# Mutating a minibinder against the ferric uptake regulation protein

The starting design was an 82-residue minibinder that rested a helix and a β-sheet against the ferric uptake regulation protein of Alphaproteobacteria. All structures and outcomes described here were predicted by computation, not measured in experiments.

Target: MTAQHNHQHCIEDALRKADDLCTARGVRFTSLRRRILEMVWQGHKAVKAYDLLDQLAEEGGSAKPPTVYRALEFLIAEGFVHKIESLNAYVGCPHPGRPHVSQFLICERCAGIEETNSTILDDAIEQAAAKVGFQVLGRTIELRGICSDCHAGVSA

Starting design: MSERERDALERARAEAERIKEELGYDEVEFGAELPAELNEDVRAEGVDYEVQFRFTKGDKEFWYDFMFRDGEMTIRVYEWPR

Here is the predicted structure of the unmutated complex.
């Protein structure tokens, strides 16, 4: 009850932020884009595109795969959703108002995903690339491990 | 269906058949036709006509999305269910 109630508040907050940002940016936050963002946030873990399509079909729609992927592309481009490449799945972004290069920490025990912005890691990558004259134009950083909650639950 | 939409569909069908042969797909099937007034997302991106085809190769399927903006055709491909 309490945890589910808090999750609903997070969903409503994410939808409000997205609506405000779309209005400020002059882009359309269509009912489909809103519904897919809502479904991504309703998931406790990263969600797959086929689960989104199945849920839309259960709601009476006749959407096809491009419909779902196109909405996800919009949500990613606007910074509302992140694709987790190693999982081929999607999560909501809790901080959509700022451009950033993120690192994702994926817990192997609870499947939780944490987003971080470590400048130390970014600097190290650029230094290593510079030593061989490589210009970094993009990066994907996903780490698998054990989150603090799951780590704290491991007794000695 | 308008004459412009009929022409766009014929162009998309011709391109879909070419792609099937070039890339060795087993089958291509008409999937959906979504005029821009019926798909608010594509209208929001300036697309005035859209048609989707389902391609199969073995047990995999691929969805090709042909989108038209003032006569210019663009194509996006999505592997399904990945």
């Amino acid at each position: 009850m309490t945890a589910q109630h808090n999750h609903q508040h997070c969903i409503e907050d994410a939808l409000r932020k997205a609506d405000d940002l779309c209005t400020a940016r002059g882009v359309r936050f269509t009912s489909l884009r809103r519904r897919i963002l809502e479904m991504v946030w309703q998931g406790h873990k990263a969600v797959k595109a086929y689960d989104l399509l199945d849920q839309l079909a259960e709601e009476g729609g006749s959407a096809k795969p491009p419909t779902v992927y196109r909405a996800l592309e919009f949500l990613i481009a606007e910074g509302f959703v992140h694709k987790i490449e190693s999982l081929n799945a999607y999560v909501g972004c809790p901080h959509p108002g700022r451009p950033h290069v993120s690192q994702f920490l994926i817990c192997e025990r609870c499947a939780g995903i944490e987003e971080t912005n470590s400048t130390i890691l970014d600097d190290a990558i650029e230094q290593a690339a510079a030593k061989v004259g490589f210009q970094v134009l993009g990066r994907t950083i996903e780490l698998r491990g054990i989150c603090s909650d799951c780590h704290a639950g491991v007794s000695a | 269906m308008s004459e412009r939409e009929r022409d766009a569909l014929e162009r998309a069908r011709a391109e879909a058949e070419r792609i099937k042969e070039e890339l060795g797909y087993d089958e291509v099937e008409f999937g959906a036709e979504l005029p821009a007034e019926l798909n608010e997302d594509v209208r929001a991106e300036g697309v005035d006509y859209e048609v989707q085809f389902r391609f199969t190769k073995g047990d995999k399927e691929f969805w090709y999305d042909f989108m038209f903006r003032d006569g210019e055709m663009t194509i996006r491909v999505y592997e399904w269910p990945r």

On the binder's second helix, Glu40 and Asp41 hydrogen-bonded to target Ser31 and Thr30, respectively, and Glu45 formed a salt bridge with target Arg33. On the sheet, Trp63 lay against target Lys64, Pro65 and Pro66, while Glu50 and Asp65 paired with target Arg70. This was the first working design.

## Trial 1

Introduced together, Ala44→Leu, Glu45→Lys and Glu50→Asp left predicted affinity about the same and were not kept. Leu44 lost contact with target Arg28 and Lys45 lost the salt bridge to target Arg33, while the shorter Asp50 still reached target Arg70. The lost contacts appeared dispensable here.

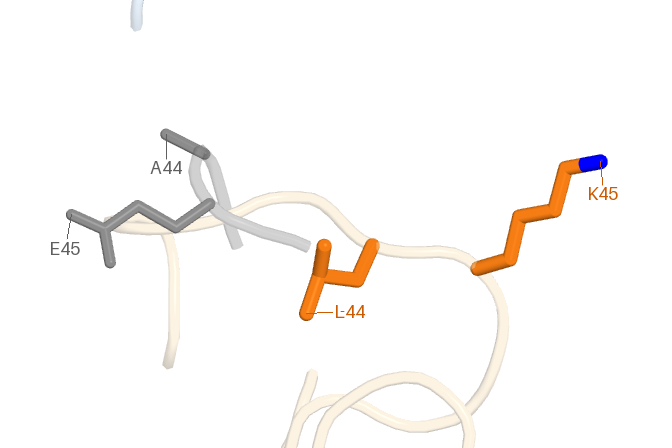
Ala44→Leu and Glu45→Lys, with the old binder laid onto the new pose: old side chains are gray, new ones orange, and target residues, none close enough to draw here, blue. These views use one predicted model apiece and draw its polar contacts as dashes; the text goes by what most predictions agree on, which may be fewer bonds.

## Trial 2

Scoring Glu40→Asp with Trp63→Ile suggested far poorer binding. Glu40 had touched target Thr30 and Ser31, and Trp63 had covered target Lys64 through Pro66. The variant could not be placed reliably, so a shorter acid and a missing aromatic ring remained only possible causes.

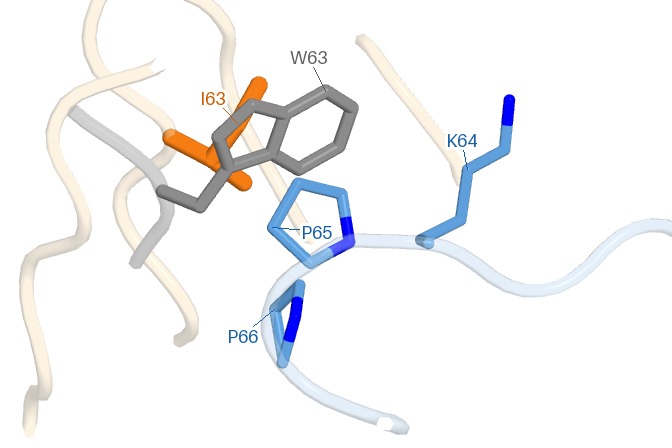
Trp63→Ile with target Lys64, Pro65 and Pro66.

## Trial 3

Against the working design, Leu34→Met with Trp63→Tyr was predicted to be worse, and its binding position was uncertain. Leu34 had made no lasting target contact. Tyrosine may have covered the target's prolines less well than tryptophan's larger ring system, though neither mutation was tested alone.

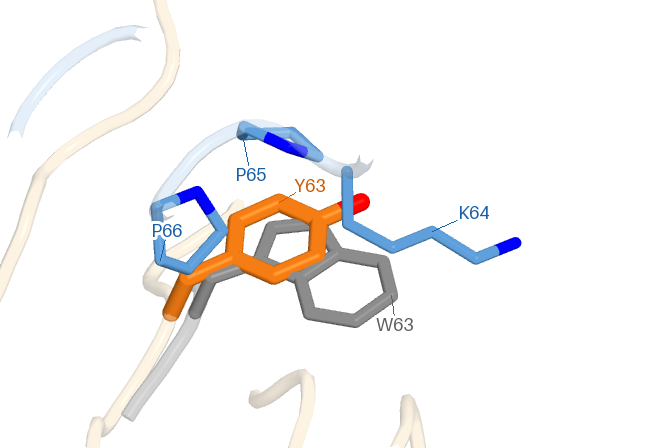
Trp63→Tyr with target Lys64, Pro65 and Pro66.

## Trial 4

With Trp63→Glu and Arg76→Lys, predicted affinity was severely compromised, and no dependable complex emerged. Glutamate probably suited the target's nonpolar proline rings poorly, while lysine may not have reproduced Arg76's salt bridge to target Glu73.

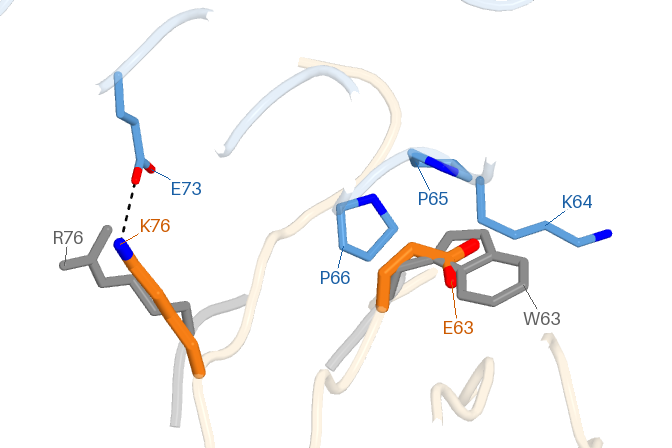
Trp63→Glu and Arg76→Lys with target Lys64, Pro65, Pro66 and Glu73.

## Trial 5

Modelling Phe30→Pro, Glu50→Ser and Glu79→Arg suggested essentially unchanged binding, so the working design stood. Binder position 30 stayed off the interface, and position 79 still grazed target Tyr69. Ser50 gave up the salt bridge to target Arg70, perhaps affordably because binder Asp65 also supplied one.

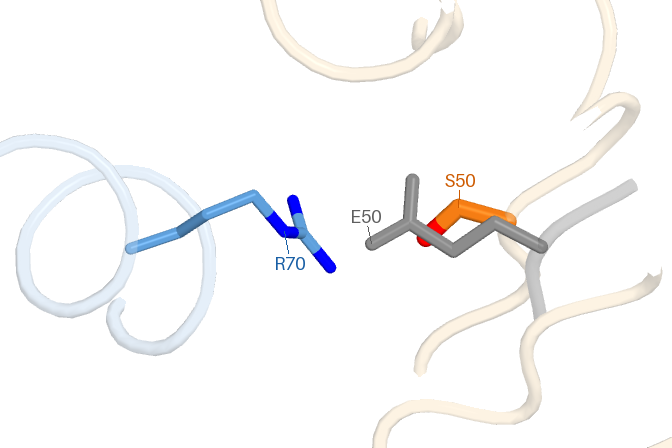
Glu50→Ser with target Arg70.

## Trial 6

Compared with the working design, Ala44→Asn with Pro81→Val was predicted to bind better, and both were carried forward. Asn44 lay against target Arg28 as alanine had. Val81 brushed target Asn88 as well as Tyr50 and Tyr69, while binder Arg82 lost a backbone hydrogen bond to target Tyr69. These small shifts did not explain the gain.

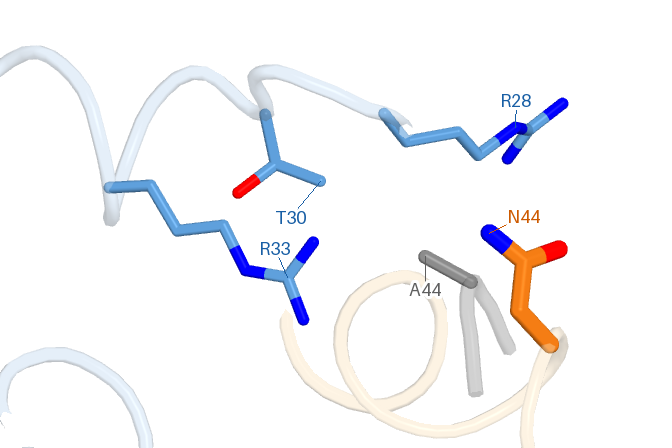
Ala44→Asn with target Arg28, Thr30 and Arg33.

## Trial 7

Introducing Phe30→Leu, Arg43→Ala and Trp80→Leu improved predicted affinity, and all three joined the working design. Binder positions 30 and 43 had no stable target contact before or after. Trp80 had spread across target Ala49, Tyr50, Leu53, Pro65 and Tyr69, whereas Leu80 met only Tyr69. The smaller footprint offered no clear reason for the improvement.

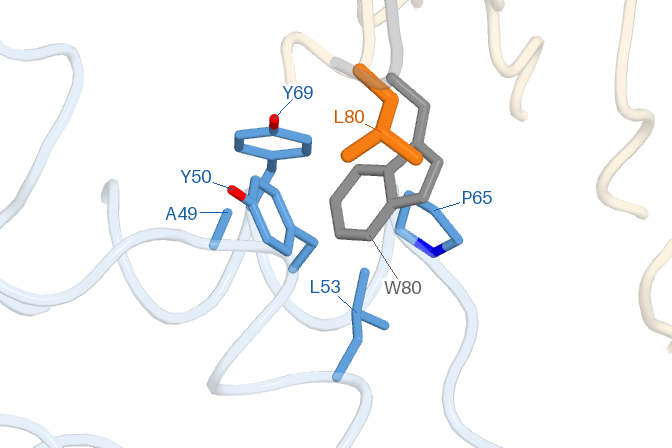
Trp80→Leu with target Ala49, Tyr50, Leu53, Pro65 and Tyr69.

## Trial 8

Scoring Trp63→Leu with Arg82→Met suggested much poorer binding, with no trustworthy placement on the target. Arg82 had leaned on target Tyr50. Leucine kept position 63 hydrophobic, but may have been a poor substitute for a flat ring against target Pro65 and Pro66.

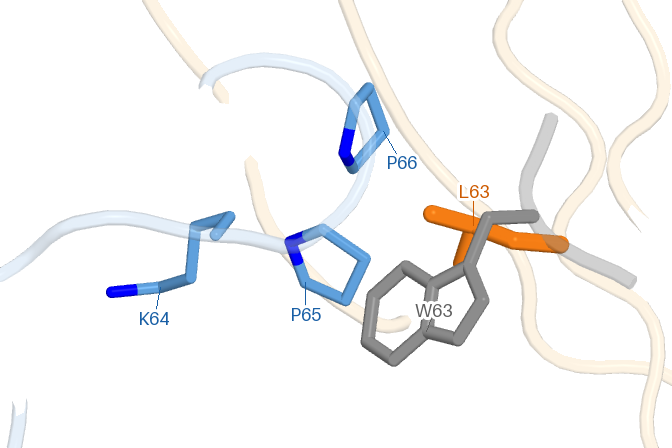
Trp63→Leu with target Lys64, Pro65 and Pro66.

## Trial 9

Relative to the working design, Gln52→His with Val81→Pro was predicted to be far worse. His52 still touched target Pro66 but lacked glutamine's hydrogen bond to target Thr67. Pro81 kept valine's light contacts, although neighboring Arg82 left target Tyr50. Either loss could have mattered, despite new packing elsewhere.

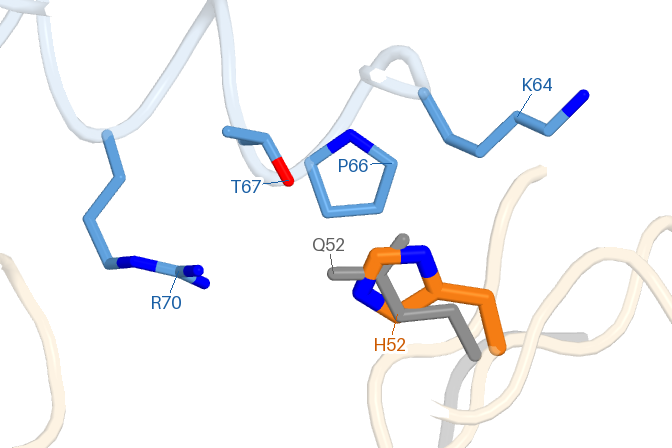
Gln52→His with target Lys64, Pro66, Thr67 and Arg70.

## Trial 10

Together, Ala32→His and Glu50→Ser sharply reduced predicted affinity. His32 lost alanine's faint contact with target Lys64, Ser50 lost the salt bridge to target Arg70, and binder Asp41 lost a backbone hydrogen bond to target Arg33. Since Ser50 had been tolerated in trial 5, histidine seemed the likelier cause.

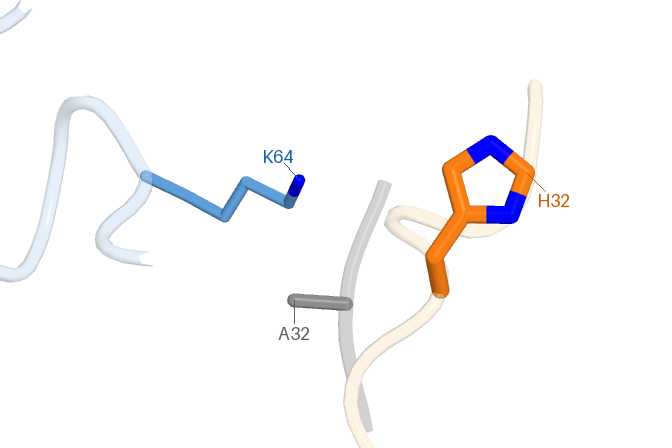
Ala32→His with target Lys64.

## Trial 11

Modelling Trp63→Val with Val81→Ile suggested far weaker binding and left the complex's arrangement in doubt. Val81 had only skimmed the target, whereas Trp63 had pressed against target Lys64 through Pro66, a stretch that valine was probably too small to cover.

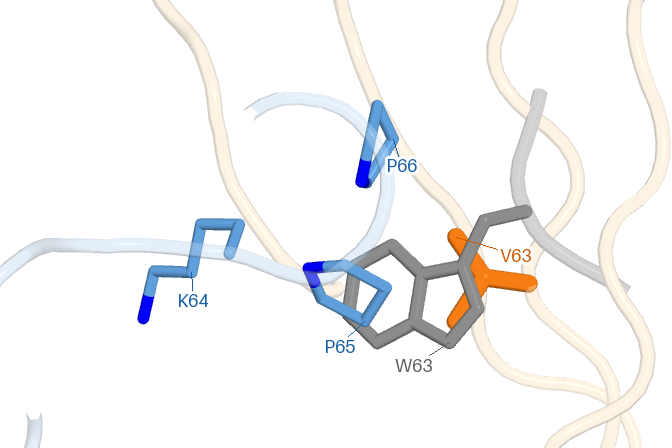
Trp63→Val with target Lys64, Pro65 and Pro66.

## Trial 12

Set against the working design, Trp63→Tyr, Tyr78→Trp and Leu80→Met gave a much worse prediction. Trp78 added contact with target Arg70, and Met80 with target Tyr50 and Pro65. However, Tyr63 lost target Lys64, and binder Asp41 and Gln52 lost hydrogen bonds to target Arg33 and Thr67. The added packing, and new hydrogen bonds elsewhere, apparently did not compensate.

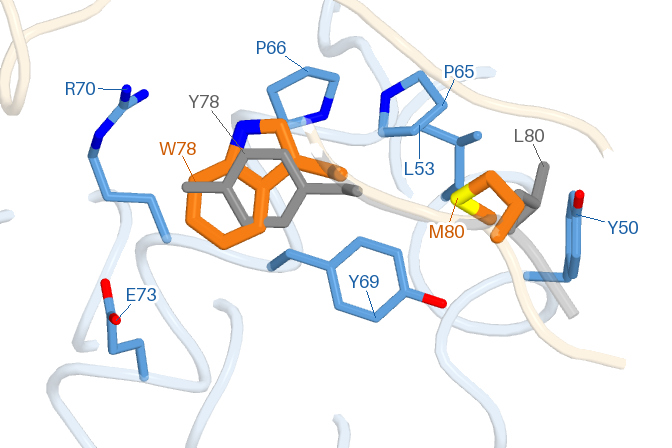
Tyr78→Trp and Leu80→Met with target residues including Tyr50, Pro65, Pro66, Tyr69 and Arg70.

## Trial 13

Placed in the binder, Ala32→Tyr and Glu40→Thr greatly lowered predicted affinity. Tyr32 gained packing against target Ser62 and Lys64, but Thr40 scarcely reached target Thr30, and binder Asp41 and Leu80 lost packing against target Thr30 and Tyr69. The bulky ring or the missing acid may have unsettled the fit.

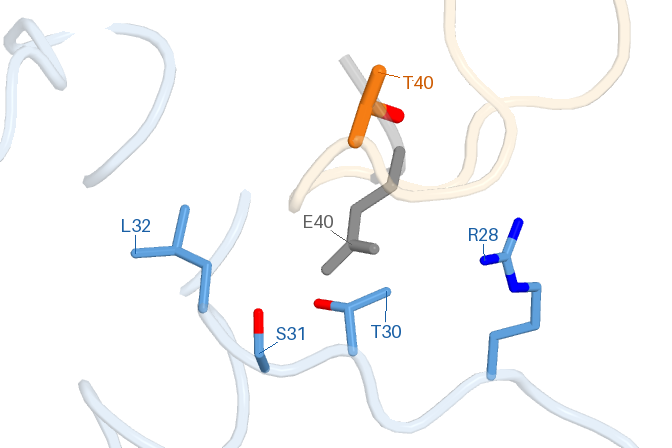
Glu40→Thr with target Arg28, Thr30, Ser31 and Leu32.

## Trial 14

Scoring Ala32→Asn, Glu50→Gln and Glu79→Arg suggested far poorer binding. Previously, Ala32 had grazed target Lys64, Glu50 had paired with target Arg70, and Glu79's backbone had hydrogen-bonded to target Tyr69. Without a reliable structure for the variant, the cause stayed unresolved.

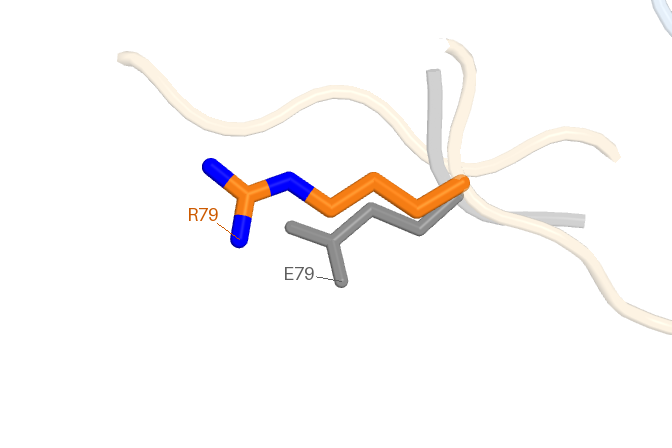
Glu79→Arg, with the variant laid onto the earlier design's pose and no target residue close enough to draw.

## Trial 15

Against the working design, Asn44→Ala with Glu50→Ser was predicted to be better, and both were kept. The restored Ala44 still touched target Arg28. Ser50 let go of target Arg70, which instead formed a salt bridge with binder Glu45 and lay against binder Met67. This exchange of partners may have helped, though the reversion could also have contributed.

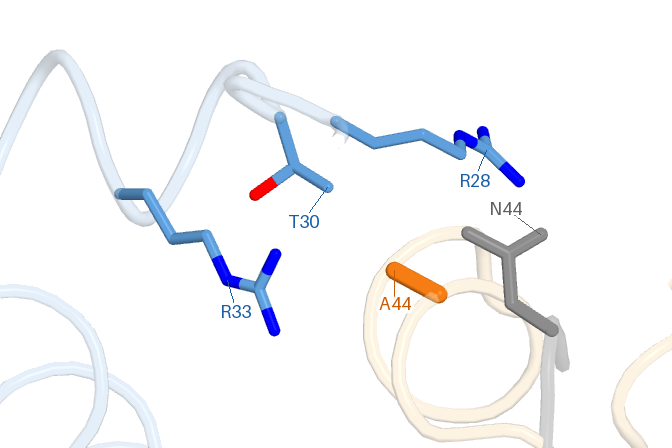
Asn44→Ala with target Arg28, Thr30 and Arg33.

## Trial 16

With Glu45→Asp and Met67→Gln, predicted affinity was roughly conserved, and neither was adopted. Asp45 formed salt bridges with target Arg33 and Arg70, where glutamate had reached only Arg70, but Gln67 largely lost methionine's contact with that arginine. The effects may have offset each other.

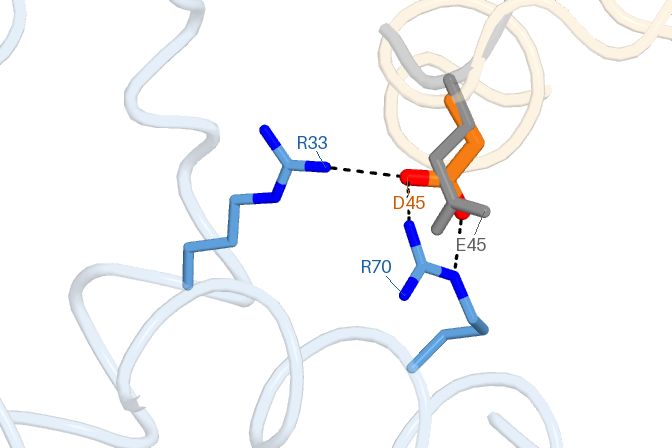
Glu45→Asp with target Arg33 and Arg70.

## Trial 17

Modelling Glu45→Asp with Val47→Ile suggested about the same binding, leaving the working design in place. Asp45 again paired with target Arg33 and Arg70. Ile47 met Arg70 more fully than valine had, but binder Met67 lost its hold there, apparently an even trade.

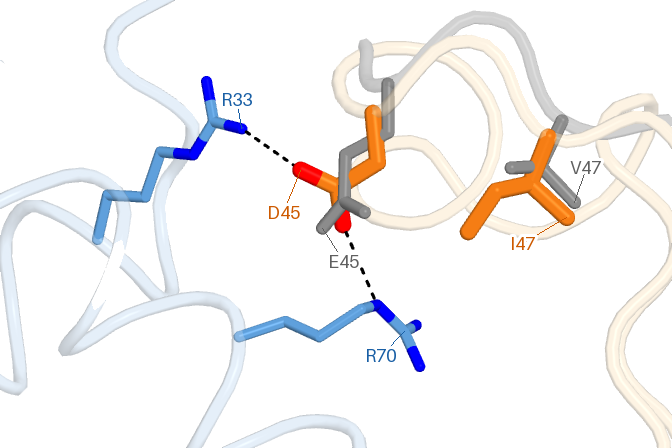
Glu45→Asp and Val47→Ile with target Arg33 and Arg70.

## The final design and what the target wants

The best design came from trial 15 and was predicted to bind far better than the start. It carried Phe30→Leu, Arg43→Ala, Glu50→Ser, Trp80→Leu and Pro81→Val.

Final design: MSERERDALERARAEAERIKEELGYDEVELGAELPAELNEDVAAEGVDYSVQFRFTKGDKEFWYDFMFRDGEMTIRVYELVR

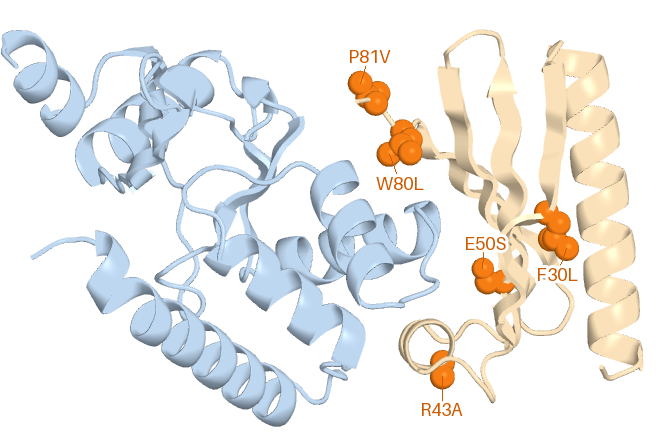
The whole final complex, with the target pale blue, the binder pale orange and side chains that differ from the start as orange spheres.

The predictions favored tryptophan at binder position 63, lying across target Lys64, Pro65 and Pro66. Nearby, they favored an amide, Gln52, hydrogen-bonding to target Thr67, and an aromatic ring, Tyr78, against target Pro66 and Tyr69. Leucine sufficed at position 80, ending up against target Leu53, with valine beside it at 81.

They also favored acids facing the target's arginines. Binder Glu40 paired with Arg28 and, with Asp41, hydrogen-bonded to target Ser31 and Thr30. Binder Glu45 and Asp65 paired with Arg70, supported by nonpolar Met67, while binder Arg76 matched target Glu73. Aspartate was tolerated at position 45, and position 50 needed no acid.

The predictions disfavored replacing binder Trp63, enlarging Ala32 or shortening Glu40. Every such variant fared worse, although each carried other mutations, so these remained inferences. Extra contact from a bulkier side chain was no assurance of better predicted binding.